# Nanobody changes against the D-aminoacyl-tRNA deacylase surface

One acidic residue, a glutamate on a loop, gives this binding site much of its character, because most of the surface around it is greasy or exposed backbone. The target was D-aminoacyl-tRNA deacylase from Kickxellaceae, a family of fungi, and the sequence may be one domain of it. Enzymes of this kind release D-amino acids wrongly attached to tRNA. The binder was a nanobody. No design here was made or tested in a laboratory; structures and outcomes alike were computed.

Target sequence: MRVVLQRVLQASVTVGDNVVGAIGPGVCLLVGISRDDTPEDMEYMAKKVLGIRVFESSDKGNNMWAKGVQDMGLEILCVSQFTLYAKTTKGSKPDFHEAMKSGESRQYFDSFVQRLGQLYDPAKVATGEFGAMMKVGLVNDGPVTLQLDSRKFAYAERDPAVSAVAVAKDQRRQGFGQKRSQASGGLQQSSEEHSSTCTLTAKIE

Starting nanobody: QVQLQESGGGLVQPGGSLRLSCAASGTTISFRKMGWYRQAPGKERELVASIFGRGLTYYAESVEGRFTISRDNVKNTLYLQMNSLKPEDTAMYYCRDFVSRSWGQGTQVTVSS

This is the structural model for those sequences.
């Protein structure tokens, strides 16, 4: 489960001409759900979002990262964003096959929103309409934008590069692959490179 | 200029039922975050129930299983069905539009024998 968290002065979601959700100061969450996500991913992320320190303490002025949204008593806007699971490494067309199907992902999204309300305050949690074309408006405060992942960006690779890294690890464990591992040491990929694009585009589902 | 007007309050015996209505004007309530609060004498307003999206709901623990929030998009009206009423449900009930932050004027509910 991936979340792009933005600290905001205000944010809103409009469906057609109707504003369906709005917040003042707080955080806007763009929420992506992987096809392999479980209730444990949702629970982890709900707790993580509430606790992550993105607000300054007003008392001493030196700690820019002192308080979370819950500590501040501020508001949360949740927006479904399946495009956080876009693969963009093959041509110009994004691939979304890692995203959970809309019927299943709605249940996870609704559970996530409900869980935030249960853990925090349901009066302070708003959302858009899942699967609708949405206009998302926000004023980022800072700016401050964080990428969060319930699997810490550690996903199973499906291409040969993961197999090459695994072979290099096995050779180092056996203690004779040093010359080969030095030659192939540039094949290691960071999990932080899997999803780097935040989009505010509404999705059709 | 969102305006909210509550109705349907009154005096009811313990175990009785009431349906509250909130007529909205100046906005369409479809998919919009709406809710019901209550305020007993000497207490702060508390959230009783909320609804948003296609019908994602929240209920306070004290009313869960007894109260049901709903809306009629054609009439542009929010409802609170209150069943199995208890003396502790006695309060002024308010409709809330979370988007505009508007309140209705309230409707009194009194549960007493």
């Amino acid at each position: 489960m991936r979340v792009v968290l933005q600290r905001v002065l205000q944010a809103s979601v409009t469906v057609g001409d109707n504003v369906v959700g709005a917040i003042g100061p707080g955080v806007c969450l763009l929420v992506g759900i992987s096809r392999d996500d479980t209730p444990e991913d949702m629970e982890y992320m709900a707790k993580k979002v509430l606790g992550i320190r993105v607000f300054e303490s007003s008392d001493k002025g030196n700690n820019m990262w002192a308080k979370g949204v819950q500590d501040m008593g501020l508001e949360i806007l949740c927006v479904s964003q399946f495009t956080l699971y876009a693969k963009t490494t093959k041509g110009s067309k994004p691939d979304f096959h890692e995203a959970m199907k809309s019927g299943e992902s709605r249940q996870y999204f609704d559970s996530f929103v409900q869980r935030l309300g249960q853990l925090y305050d349901p009066a302070k949690v708003a959302t858009g309409e899942f699967g609708a074309m949405m206009k998302v408006g926000l004023v980022n405060d800072g700016p401050v934008t964080l990428q969060l992942d319930s699997r810490k960006f550690a996903y199973a690779e499906r291409d040969p590069a993961v197999s090459a890294v695994a072979v290099a690890k096995d050779q180092r464990r056996q203690g004779f692959g040093q010359k080969r591992s030095q030659a192939s040491g540039g094949l290691q990929q960071s999990s932080e490179e899997h999803s780097s694009t935040c989009t505010l585009t509404a999705k059709i589902e | 200029q969102v305006q909210l007007q509550e109705s349907g309050g009154g005096l009811v015996q313990p175990g009785g039922s009431l349906r509250l209505s909130c007529a909205a004007s100046g906005t369409t309530i479809s998919f919009r975050k709406m809710g019901w609060y209550r305020q007993a004498p000497g207490k702060e307003r508390e959230l009783v129930a909320s609804i948003f999206g296609r019908g994602l709901t929240y209920y306070a623990e004290s009313v869960e299983g007894r109260f049901t929030i709903s809306r009629d998009n054609v009439k542009n009206t929010l409802y609170l069905q209150m069943n199995s009423l208890k003396p502790e449900d006695t309060a002024m009930y308010y409709c809330r539009d979370f988007v505009s932050r508007s309140w209705g004027q309230g409707t009194q509910v009194t549960v007493s024998s």

Residues are numbered sequentially along each chain, not by an antibody scheme. The glutamate is E129 of the target. Near it run a strand, N18 to I23, and a loop and strand, P122 to T127. A helix adds R106, D110, V113 and Q114, and E75 lies at another edge.

In the starting model, CDR1 of the binder lay along the first strand: K33 paired backbone to backbone with V20, while its side chain hydrogen-bonded to the backbone of P122, A123 and V125. F31 rested on V20 and E129. In CDR2, F52 and L56 covered V113, R54 formed a salt bridge with E129, and Y58 sat on P122. In CDR3, F98 met A123, V99 met V19 and G21, and R101 formed a salt bridge with E75. Framework residue L47 covered P122 and A123. This design was the first baseline.

## Trial 1: R32K/G53R

This trial changed R32 in CDR1 and G53 in CDR2. The pair scored level with the baseline, which was kept. R32 had hydrogen-bonded through its side chain to the backbone of V19 and rested on V20; K32 only grazed both. R53, where glycine had hardly reached E129, formed a salt bridge with it. The new charge pairing may have offset the weaker hold on the strand, but the two changes were not separated.

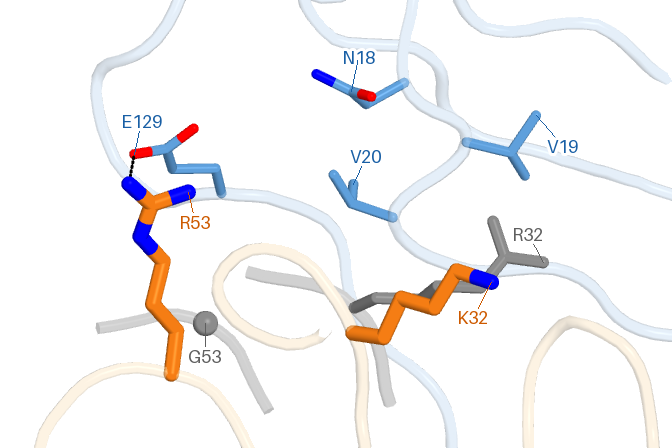
Close-up of R32K/G53R, with the old side chains in gray, the new ones in orange and target residues N18, V19, V20 and E129 in blue. Here and below, any dashes link polar atoms that lie close in one sampled model; the text goes by what most predictions agree on, which may be fewer bonds.

## Trial 2: R54K

Here R54 in CDR2 became lysine, another positive residue. The variant was as likely to bind as the baseline, by the model, and the baseline stood. K54 kept the backbone hydrogen bond to E129 and some contact with it, but not the salt bridge, and it still sat near the like-charged R106. The binder's pose also shifted, so the comparison is loose. A side chain placed between an attracting E129 and a repelling R106 may gain little overall from its charge.

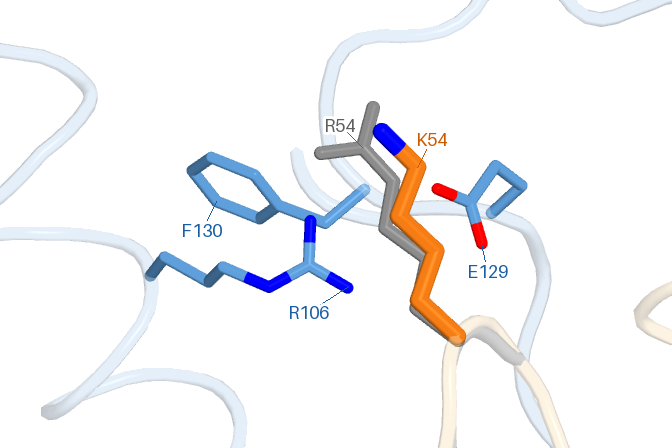
Close-up of R54K, with target residues R106, E129 and F130.

## Trial 3: Y58Q

The single change replaced the aromatic Y58, in CDR2, with glutamine. Q58 made a poorer predicted binder, and the baseline was retained. Y58 had rested on P122; Q58 still touched P122 and added Q114. More contacts therefore did not mean a better prediction. A likely reason is that a flat aromatic ring suits a proline surface better than a polar amide does.

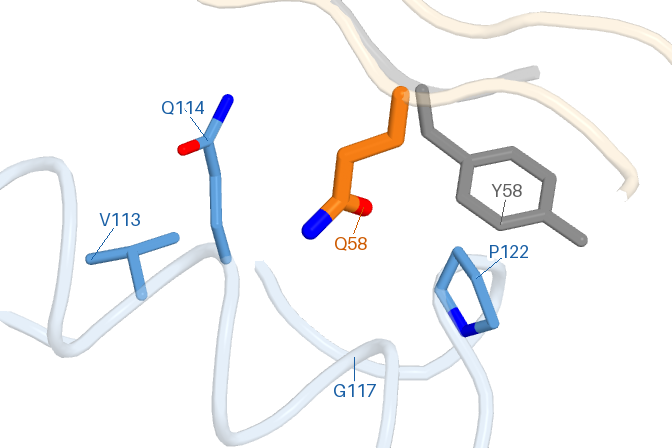
Close-up of Y58Q, with target residues V113, Q114, G117 and P122.

## Trial 4: L56A/F98L

Two hydrophobic residues were trimmed, L56 in CDR2 and F98 in CDR3. The variant scored far below the baseline, which stayed in place. L56 had covered D110 and V113 on the helix, and F98 had covered A123. The model gave no reliable placement for the variant, so its new contacts cannot be read. Lost hydrophobic bulk is a plausible cause, though the trial cannot say which position mattered more.

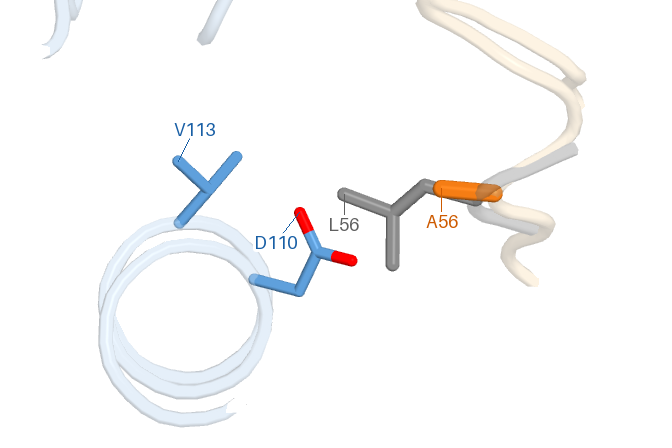
Close-up of L56A, laid onto the earlier design's pose, with target residues D110 and V113.

## Trial 5: S30D/G53R

G53R returned, this time beside S30D in CDR1. Together they were less likely to bind than the baseline, by the model, and were not carried forward. R53 again formed a salt bridge with E129. D30, however, held no steady contact, and the backbone hydrogen bonds from S30 and T28 to N18 disappeared, as did the backbone pairing of K33 with V20. An added negative charge in the neighborhood of E129 may have been unfavorable.

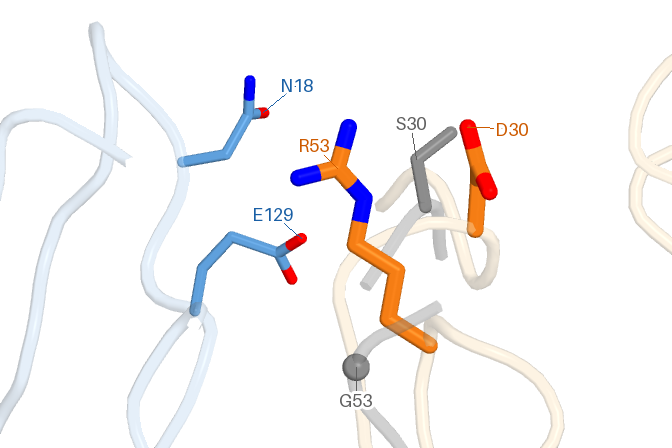
Close-up of S30D/G53R, with target residues N18 and E129.

## Trial 6: F31W/R32G

In CDR1, F31 became the larger tryptophan and R32 became glycine. The result was a poorer predicted binder, and the baseline did not change. W31 kept V20 and E129 and reached V15 and N18 as well. G32 merely brushed V20, without the side-chain hydrogen bond to the backbone of V19. Backbone bonds from T28 and S30 to N18, and from K33 to V20, were also lost. The wider aromatic contact evidently did not make up for these losses, but the effects of the two changes remain tangled.

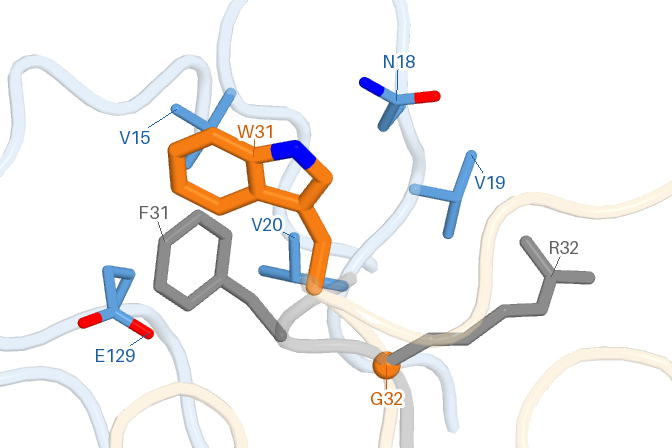
Close-up of F31W/R32G, with target residues V15, N18, V19, V20 and E129.

## Trial 7: Y58Q/R101L

Y58Q was tried again, now with R101L in CDR3. The pair scored far below the baseline, which was kept. R101 had formed a salt bridge with E75, which leucine, being uncharged, cannot do. No trustworthy pose emerged, so the variant's contacts are unknown. Y58Q alone had cost less, which suggests that R101L added to the damage, although it was never tested by itself.

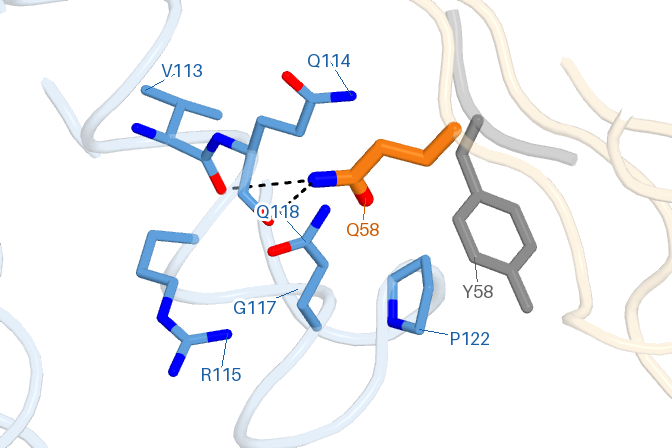
Close-up of Y58Q, with target residues V113, Q114, R115, G117, Q118 and P122.

## Trial 8: T28S/F31S

Two CDR1 residues, T28 and F31, both became serine. The variant was a far better predicted binder than the baseline and took its place. S28 lost the backbone hydrogen bond to N18 and only skimmed that residue. S31 still rested on V20 and E129, and it gained a hydrogen bond to E129. A small hydroxyl can satisfy an acidic neighbor in a way that a phenyl ring cannot, which may explain part of the gain. The share owed to T28S is unknown.

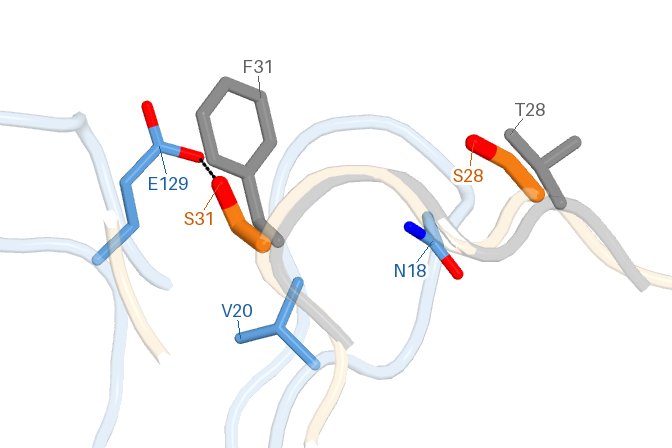
Close-up of T28S/F31S, with target residues N18, V20 and E129.

## Trial 9: R32F/F52A

Working from the new baseline, this trial put phenylalanine at R32 and alanine at F52 in CDR2. The variant was much less likely to bind, by the model, and the baseline held. R32 had been hydrogen-bonded to the backbone of V19, and F52 had lain on V113 and T127. The variant had no dependable pose. Phenylalanine cannot replace the arginine's side-chain hydrogen bond, and alanine offers little surface, so either change could have contributed.

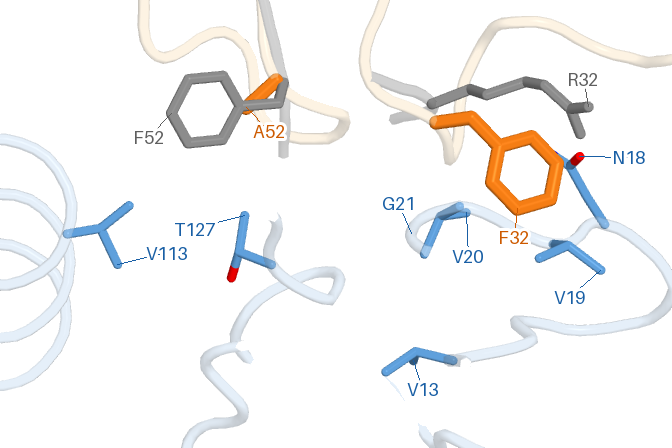
Close-up of R32F/F52A, laid onto the earlier design's pose, with target residues V13, N18, V19, V20, G21, V113 and T127.

## Trial 10: R54S

R54 was changed again, this time to a short, uncharged serine. The score matched the baseline, which was retained. R54 had rested on E129 near R106; S54 just grazed D110. Around it, F52 gained V125 and A126 and V99 gained V20, while S31 lost its packing on E129 and K33 its backbone pairing with V20. As with lysine here, the outcome fits a position where attraction to E129 and repulsion from R106 roughly cancel.

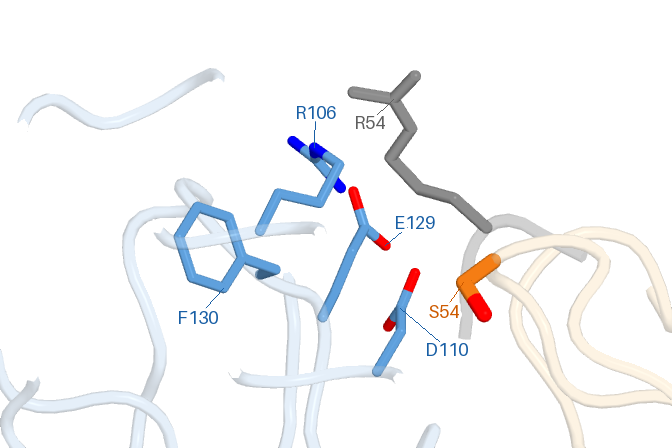
Close-up of R54S, with target residues R106, D110, E129 and F130.

## Trial 11: K33D

One residue changed: K33, in CDR1, became aspartate. The variant scored far below the baseline, which stayed. K33 had reached the backbone of P122, A123 and V125 with its side chain, lain on A126, and paired through its own backbone with V20. The model found no settled pose for D33. A shorter side chain of opposite charge probably could not take over the lysine's several contacts.

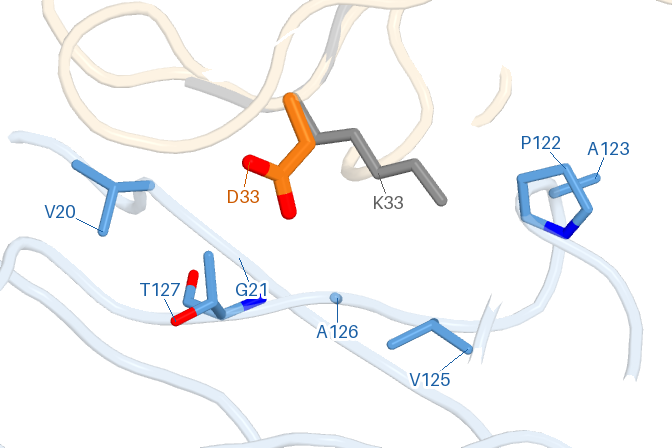
Close-up of K33D, laid onto the earlier design's pose, with target residues V20, G21, P122, A123, V125, A126 and T127.

## Trial 12: S30K/T57I

S30 in CDR1 became lysine, and T57 in CDR2 became isoleucine. The pair was no better or worse a predicted binder than the baseline, which was kept. S30 had skimmed V20, whereas K30 made a backbone hydrogen bond to N18. I57, like T57, made only light contact with Q114, and it also brushed K203. The contacts do not show why the added bond brought no gain.

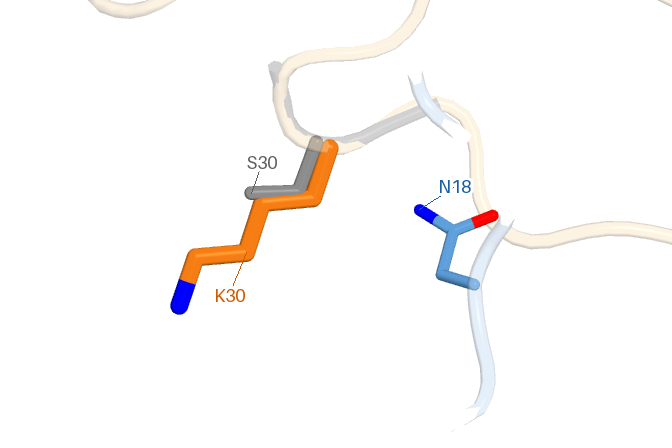
Close-up of S30K, with target residue N18.

## Trial 13: S30R/G55D

This pair placed arginine at S30 and aspartate at G55 in CDR2. It was more likely to bind than the baseline, by the model, and became the new one. R30 only lightly touched V20 and E129. D55, where glycine had made no steady contact, formed a salt bridge with R106, despite lying near the like-charged D110. That new pairing of opposite charges is the clearest candidate for the gain, but S30R may have helped.

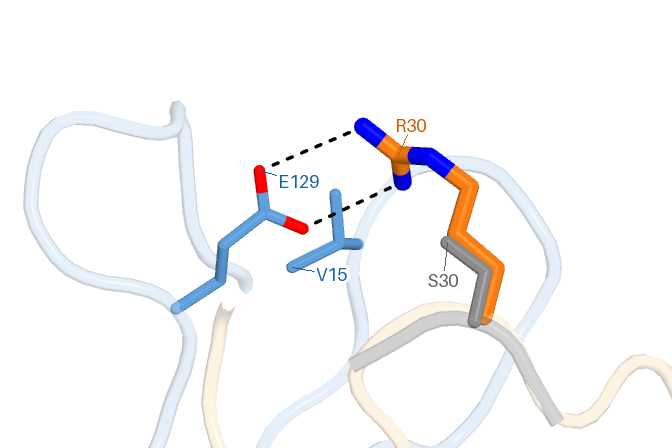
Close-up of S30R, with target residues V15 and E129.

## Trial 14: F52Q

At F52, glutamine replaced phenylalanine as the only change. The variant scored above the baseline and replaced it. F52 had covered V113 and T127. Q52 gave up V113, but its side chain hydrogen-bonded to the backbone of V125 and T127 while resting on A126 and T127. The likely reason is that a polar side chain can satisfy exposed backbone, which a phenyl ring cannot.

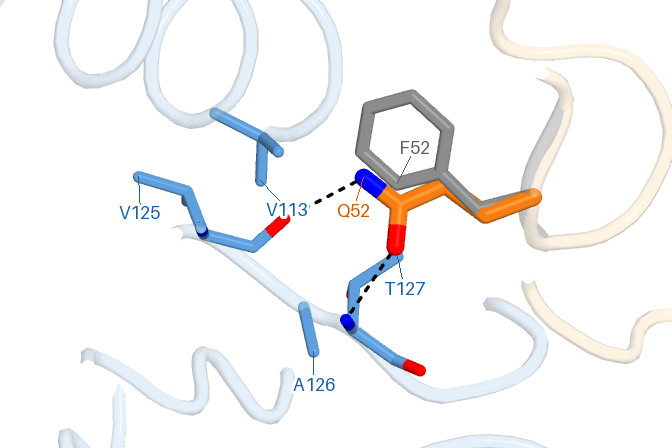
Close-up of F52Q, with target residues V113, V125, A126 and T127.

## Trial 15: T57I/Y58H

In CDR2, T57 became isoleucine and Y58 became histidine. The prediction was unchanged, and so was the baseline. Position 57 kept its backbone hydrogen bond to Q114, which does not depend directly on the side chain. H58 rested on P122 as Y58 had. Histidine is also an aromatic ring, which may be why it was tolerated.

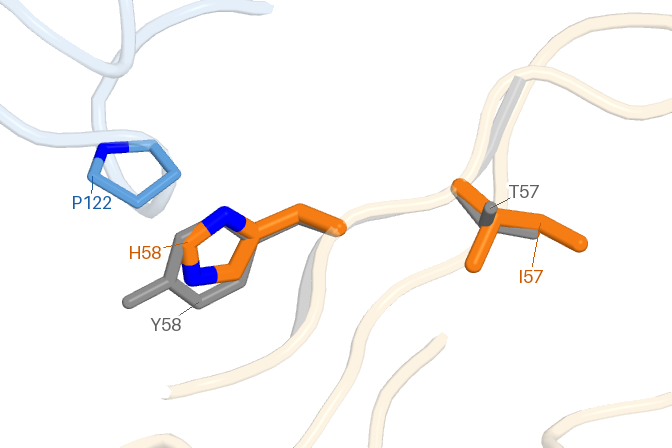
Close-up of T57I/Y58H, with target residue P122.

## Trial 16: D55Y/V99I

D55 became tyrosine, and V99, in CDR3, became isoleucine. The pair was a poorer predicted binder, and the baseline was not replaced. Y55 made no steady contact, so the salt bridge with R106 was gone. I99 spread over V19, V20, G21 and A22, and R54 formed a salt bridge with E129. Those gains did not compensate, perhaps because of the lost charge pairing at 55, though V99I was not tested alone.

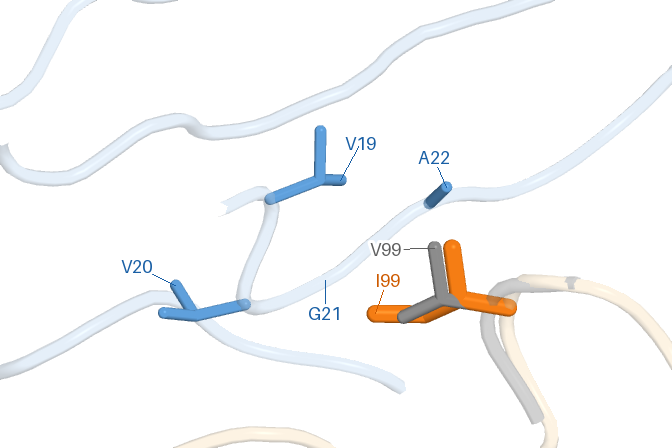
Close-up of V99I, with target residues V19, V20, G21 and A22.

## The best design

The best design was the baseline set by F52Q. It carried T28S, S30R, F31S, F52Q and G55D, and was a far better predicted binder than the starting nanobody. In its confident model, R30 formed a salt bridge with E129.

Final nanobody: QVQLQESGGGLVQPGGSLRLSCAASGTSIRSRKMGWYRQAPGKERELVASIQGRDLTYYAESVEGRFTISRDNVKNTLYLQMNSLKPEDTAMYYCRDFVSRSWGQGTQVTVSS

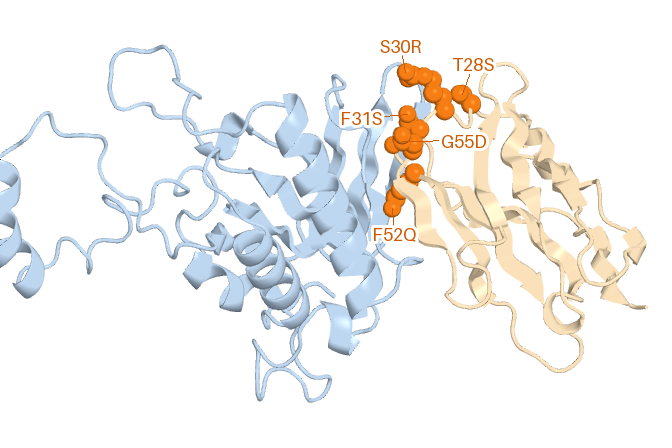
The whole final complex, with the target in pale blue, the binder in pale orange and the side chains that differ from the start as orange spheres.

## What this target wants from a binder

The predictions favor a binder that meets exposed backbone with polar side chains, pairs charges with their opposites and keeps a few hydrophobic contacts. K33 carries much of the interface: it serves the backbone around P122 to V125, and aspartate there was strongly disfavored. Position 52 favors glutamine, which reaches the backbone of V125 and T127. Position 32 seems to favor a long, positive side chain beside V19; glycine and phenylalanine appeared only in losing pairs, while lysine was tolerated alongside G53R.

Near E129, serine at 31 and arginine at 30 belong to the best design, whereas aspartate at 30 appeared in a losing pair. Aspartate at 55 pairs with R106, and both its arrival and its removal fit a useful role, though each came with another change. Position 58 favors an aromatic ring against P122: glutamine alone was worse, and histidine was tolerated beside T57I. Positions 54 and 57 look forgiving.

The predictions also favor keeping L56 and F98 as hydrophobic cover and R101 as the partner of E75, but these were changed only in pairs that fared badly, so their separate weights remain open. The main things to avoid are an acid at 33, added negative charge near E129, and judging a change by its number of contacts alone.